Side-chain substitutions in a minibinder against an F-type ATPase epsilon chain

Target, the F-type H+-transporting ATPase epsilon chain from Acholeplasmataceae: MKLEVIGQQGIKYQETIDYAVILKKEGEFAILDKHVQTLTTVHNEFIKLVQNDLVFYLYVQSGAVVYKDRLLRIFAMSAELARSKEDAVKLVTRIEKEASEKAKKQNVDYSQLEKELREQITKAKAGHI

Starting design, a minibinder of 63 residues: MTRKELEEFKDRVYIRMRRQGFKENDVEFVIDVLQQTGDEFDMSEERGERIVEVFMRGMAALN

Here is the predicted structure of the unmutated complex.
Amino acid sequence: MKLEVIGQQGIKYQETIDYAVILKKEGEFAILDKHVQTLTTVHNEFIKLVQNDLVFYLYVQSGAVVYKDRLLRIFAMSAELARSKEDAVKLVTRIEKEASEKAKKQNVDYSQLEKELREQITKAKAGHI
Amino acid sequence: MTRKELEEFKDRVYIRMRRQGFKENDVEFVIDVLQQTGDEFDMSEERGERIVEVFMRGMAALN
């Protein structure tokens, strides 16, 4: 099957894999080539990816898993591919920490603030206090 | 959902997320996921809402 991992900046990974296993806390859910179409969500879960004899792990904090016609698409806010679960978590944690620090520095929604300012100027908001 | 219902659902999601303070880029990503998922499946509104909830939860953790 074909794998596509899709983030906010577009396709992050694109590979051919043999199968995937969604490692939910309550049990494992395997997706093989002949699997029926499926749509499921993942939150703080691993996805095991098998390519020939190689095993990789994708840690997904928030994502949607879509399988249809031998195409596995994983839409994810934060997901990293690593050779061990520990490494996948470390990569996601580092990226999220860096994104959080960047967002704090840019933590003003300028479009919303600009909209509010325009509305206040236009309407002379004396009656709304 | 029908094509019209999906467009209306996406509009409601956009408004709700922006009102809750989510960034435009984050909202647009969720809308794109709903669009691509809705193009591949006859997705129910309930299932679309689960997708939105999962992403909003993850995005809130980053804010």

The site lay mainly on the target's strands, where L39, A64, V66 and F75, together with M77 in a loop, offered a nonpolar surface. Polar target residues, including Q8, H43, S62, K68 and R73, also took part. The binder met this site with helix 2, helix 3 and the loop between them. All structures and binding outcomes were computed with a model rather than measured. Each variant was compared with its parent, the best design up to that point.

1. The substitutions R47Y and F55Y, both in helix 3, together scored below the parent. In the starting design, binder R47 lay against target L39, while binder F55 covered target S62, G63, A64, F75, A76 and M77. The model could not place the variant reliably. A tyrosine hydroxyl may have been hard to accommodate in the largely nonpolar surroundings of F55, but its effect could not be separated from that of R47Y.

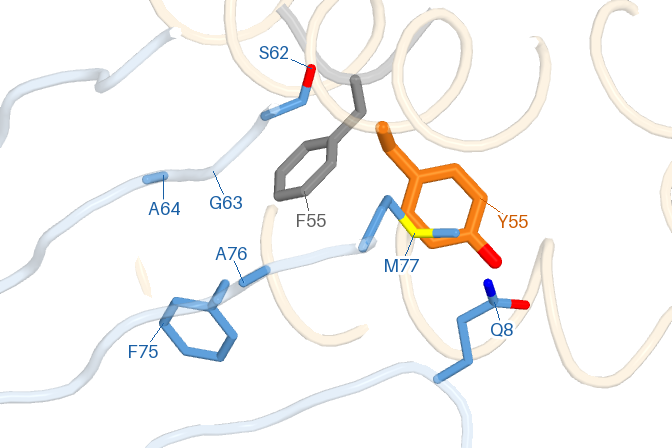
F55Y is shown among target Q8, S62, G63, A64, F75, A76 and M77, with the old side chain gray, the new one orange and target residues blue. Here and below, any dashes link polar atoms that lie close in one sampled model; the discussion ignores those that don't recur across predictions.

2. With N25I and F29H in helix 2, the design was less likely to bind, by the model. Binder N25 had only grazed target Q8, whereas F29 had rested on target G7, Q8, F75, A76 and M77. The new contacts were uncertain. Putting a smaller, more polar ring at the better-connected position was a plausible cause, although N25I may also have contributed.

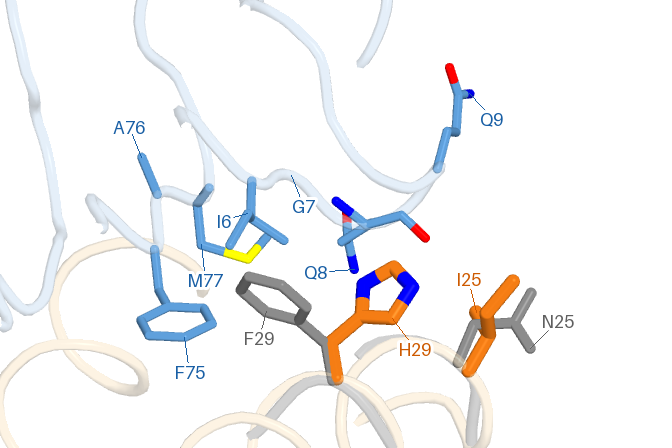
N25I and F29H are shown with target G7, Q8, F75, A76 and M77.

3. F29V on its own was predicted to be damaging. Valine kept the position nonpolar, but its short, branched side chain probably could not reach from target G7 and Q8 across to F75, A76 and M77 as the phenyl ring had. Valine is also less favorable in a helix. No dependable structure was available to distinguish these explanations.

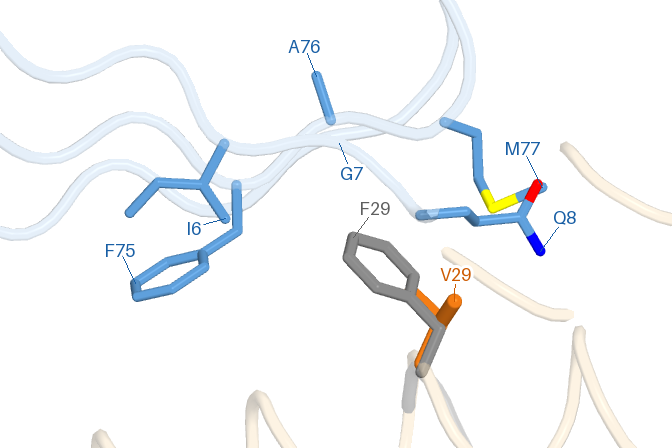
F29V is shown beside target G7, Q8, F75, A76 and M77.

4. A variant combining F41H in the loop with V54Y in helix 3 came out behind in the prediction. Binder F41 had touched target Q37, T38 and V66. Binder V54 had sat against target T41 and S62, with a backbone hydrogen bond to the latter. Added polarity at 41 or added bulk at 54 could have disturbed the fit, but the variant had no well-defined placement and neither substitution was tested alone.

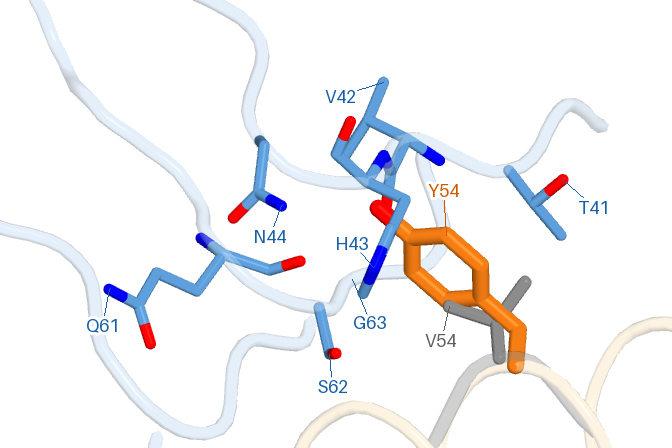
V54Y is shown near target T41, H43, Q61 and S62.

5. For F29V paired with V33F, one turn along helix 2, the predicted effect was negative. Both binder positions had contacted target F75, and the pair effectively exchanged their side chains. The model gave no trustworthy arrangement for this complex. A ring at 33 apparently could not stand in for the one removed from 29.

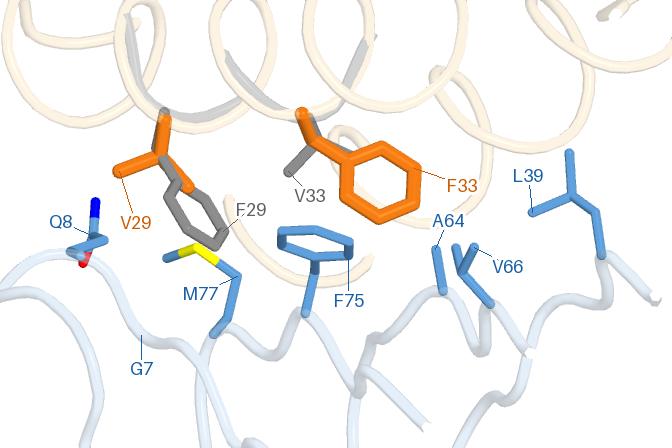
F29V and V33F are shown with target Q8, L39, V66, F75 and M77.

6. F29S scored below the parent. Serine is small and polar, with little surface to offer the patch around target F75 and M77, and its contacts could not be assigned. Every variant lacking binder F29 had fallen behind, which suggested a need for a large nonpolar side chain there. The starting design remained the parent.

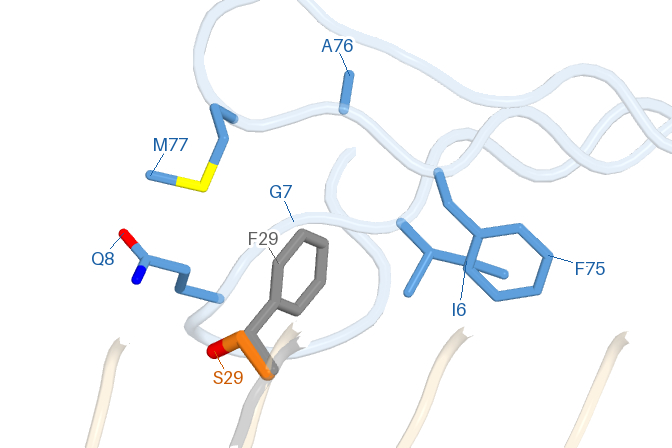
F29S is shown against target G7, Q8, F75, A76 and M77.

7. E40M, in helix 2, made the design far more likely to bind, by the model. The glutamate had formed salt bridges with target K68 and R73. Methionine gave these up, kept the backbone hydrogen bond to K68, and settled against target V66 and L71. Elsewhere, binder T37 gained contact with target V66, and binder Q36 lost its hydrogen bond to target R73. Surface salt bridges compete with water and often contribute little, so covering the nonpolar strand residues was probably worth more than the charge pairs. E40M was carried forward.

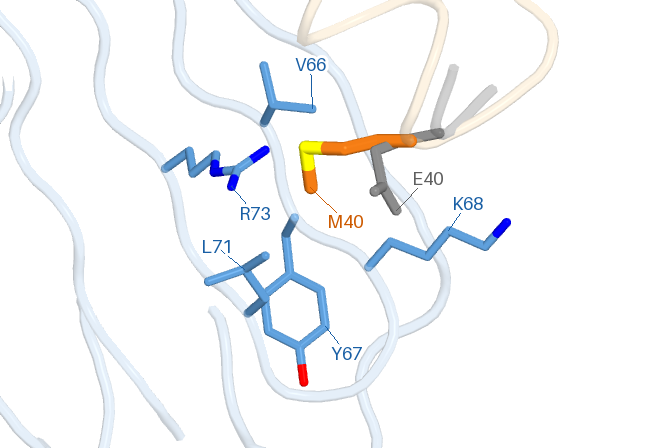
E40M is shown with target V66, Y67, K68, L71 and R73.

8. I51T, in helix 3, was predicted to be severely damaging. In the parent, the isoleucine met target L39 and A64. Threonine is similarly branched but shorter, and its hydroxyl would find no hydrogen-bond partner in those side chains. Poorer nonpolar packing was the likely cost, although the model could not position the variant with confidence.

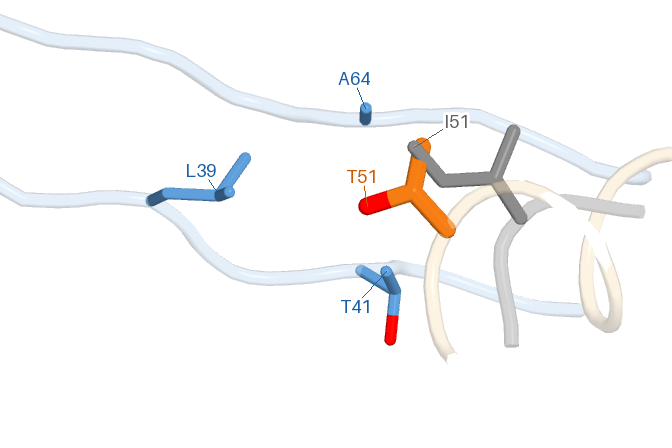
I51T is shown beside target L39, T41 and A64.

9. V33S and M40Q, made together in helix 2, came out far behind in the prediction. Binder V33 had leaned on target F75, and binder M40 on target V66 and L71. Both substitutions put polar groups where nonpolar contacts had been, even though glutamine roughly preserves the length of methionine. No reliable complex emerged, and the loss could not be divided between the two.

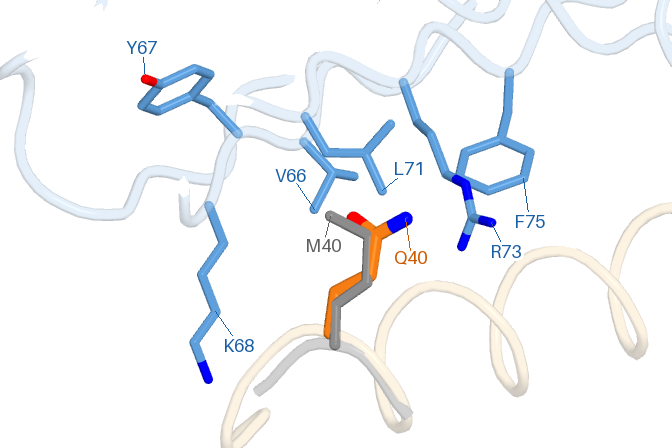
M40Q is shown among target V66, K68, L71, R73 and F75.

10. E24N, in helix 2, was predicted to be tolerated, scoring about level with the parent. Neither side chain held a consistent contact with the target, which probably explained why removing the charge mattered little. A backbone hydrogen bond appeared between binder G58 and target Q61 without evident benefit. The substitution was not kept.

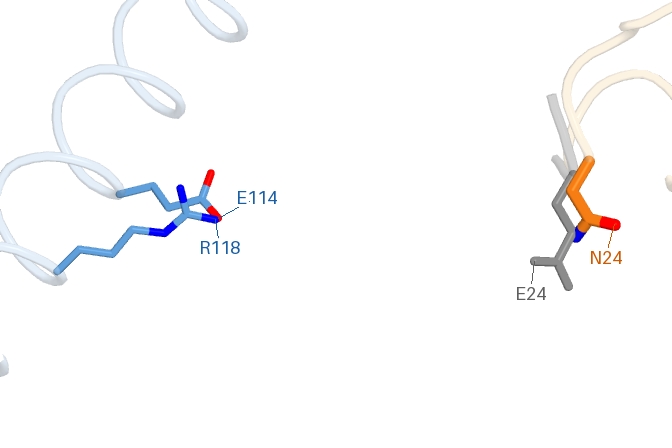
E24N is shown with target E114 and R118.

11. The loop substitution F41V scored above the parent. Phenylalanine had contacted target Q37, L39, V66 and K68, and valine retained all of these except L39. The neighboring binder residue, M40, also gained contact with target Y67. The smaller side chain may have let this end of helix 2 sit more closely against the strand while keeping the loop nonpolar. F41V joined E40M in the parent.

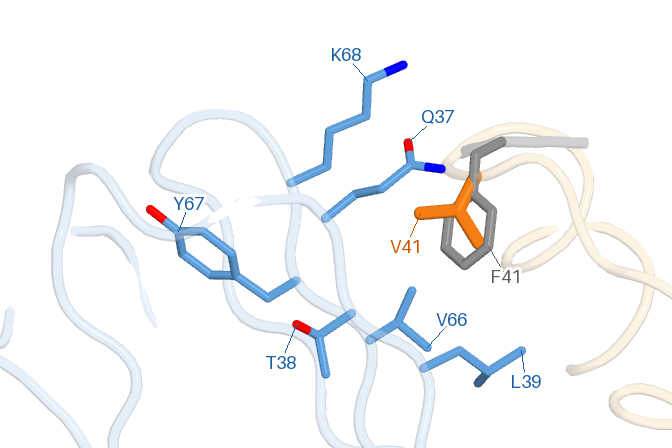
F41V is shown near target Q37, L39, V66, Y67 and K68.

12. For V54E, in helix 3, the predicted effect was about neutral. Glutamate preserved the valine's contacts with target T41, H43 and S62, including the backbone hydrogen bond to S62, and added hydrogen bonds to H43 and S62. The cost of taking water away from a carboxylate may have cancelled what those bonds supplied. The parent kept V54.

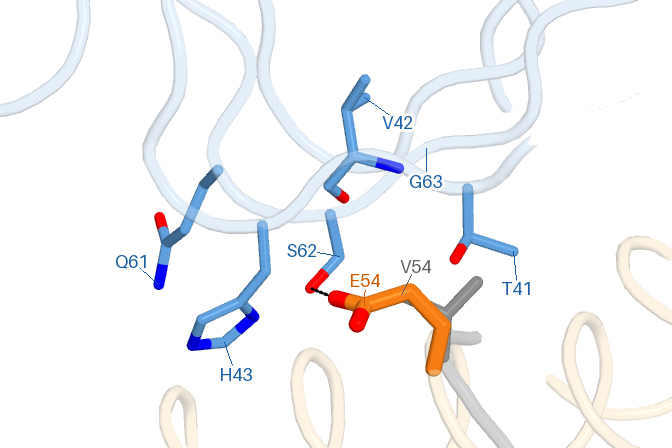
V54E is shown beside target T41, H43 and S62.

13. With I51Q, the design was less likely to bind, by the model. Glutamine still touched target A64 but lost the isoleucine's contact with target L39, and binder M40 no longer reached target Y67. Taken with I51T, this suggested that a polar side chain suited the position poorly, whether short or long. I51 was retained.

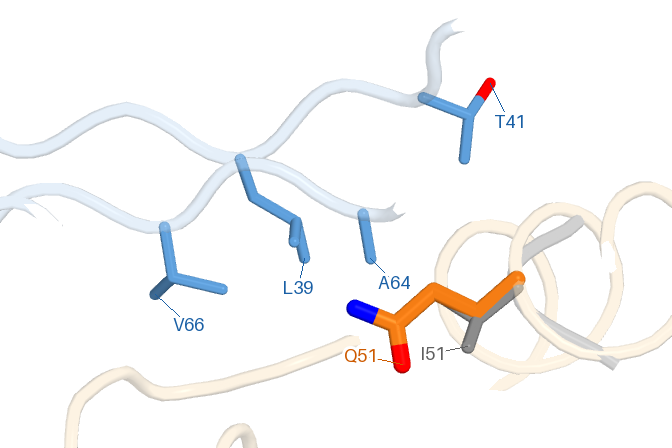
I51Q is shown with target L39, T41, A64 and V66.

14. L62Q and N63Q, at the binder's C terminus, were together predicted to be advantageous. L62, at the end of helix 3, had only brushed target M77, whereas Q62 made fuller contact with it. Binder A61 also gained a backbone hydrogen bond to target K102. Residue 63 had no lasting target contact before or after. The end of the helix may have been better seated, but neither substitution could be credited alone. Both were carried forward.

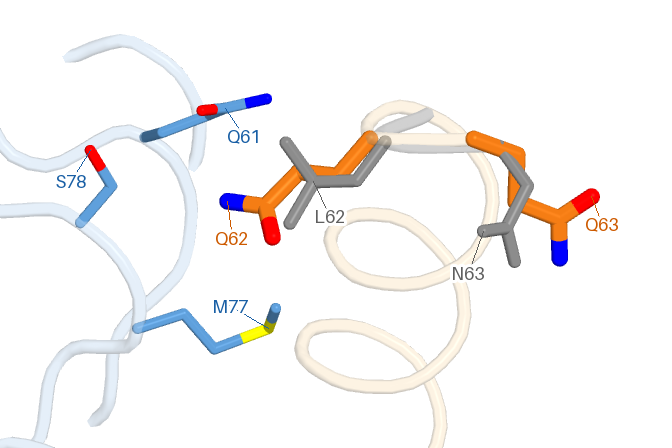
L62Q and N63Q are shown with target Q61, M77 and S78.

15. G58Y, in helix 3, scored far below the parent. The glycine had made only light contact with target Q61, S62 and M77, and the model found no convincing placement for the variant. Sparse contact need not mean spare room: the helix probably passed too close to the target here to admit a tyrosine ring. The parent was unchanged.

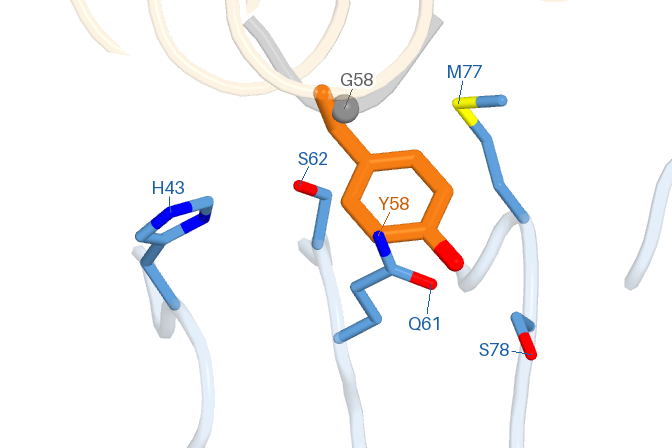
G58Y is shown among target H43, Q61, S62, M77 and S78.

16. The predicted effect of M40A was strongly negative. In the parent, methionine lay across target V66, Y67, K68, L71 and R73. Alanine kept only the backbone hydrogen bond to K68, and binder V41 also lost its contacts with target V66 and K68. Since alanine is uncharged too, the earlier gain from E40M probably depended on the reach and packing of methionine, beyond simple removal of a charge. M40 was retained.

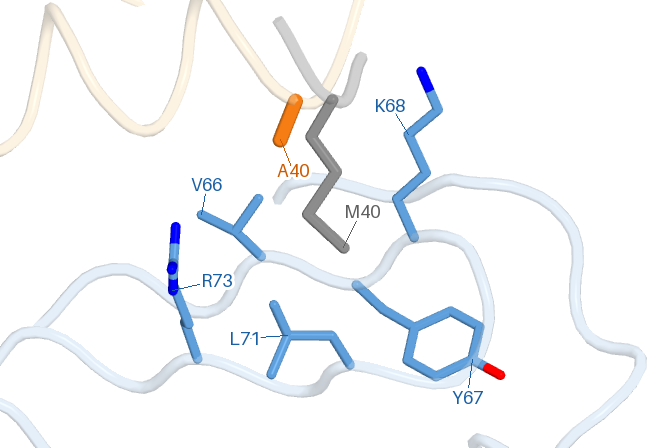
M40A is shown with target V66, Y67, K68, L71 and R73.

The best design overall carried E40M, F41V, L62Q and N63Q. It came out far ahead of the starting design in the prediction, and its interface was modelled with confidence.

Final design: MTRKELEEFKDRVYIRMRRQGFKENDVEFVIDVLQQTGDMVDMSEERGERIVEVFMRGMAAQQ

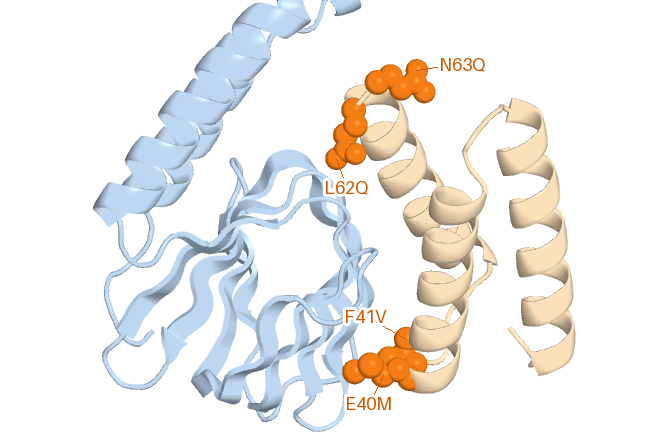
The whole final complex is shown with the target pale blue, the binder pale orange and the side chains that differ from the start as orange spheres.

Against this target, the predictions favored nonpolar side chains sized to fit the strand surface. The clearest preferences in the binder were a long, flexible methionine at 40 over target V66 and L71, a phenyl ring at 29 between target Q8 and M77, and isoleucine at 51 against target L39 and A64. Valine was preferred to phenylalanine at 41, and the terminal glutamines were favored as a pair. Binder F55 and V33 supplied further packing on target F75, although neither was changed alone. Around this core, binder D26, R47, V54, R57 and A61 made modelled hydrogen bonds to target Q8, L39, S62, H43 and K102, respectively.

The predictions argued against smaller or more polar residues at binder position 29, polar ones at 51, glutamate or alanine at 40, and a bulky ring in place of G58. Polar pairing alone was a poor guide: extra hydrogen bonds at 54 brought no predicted gain, and the salt bridges at 40 scored far below the nonpolar packing that replaced them.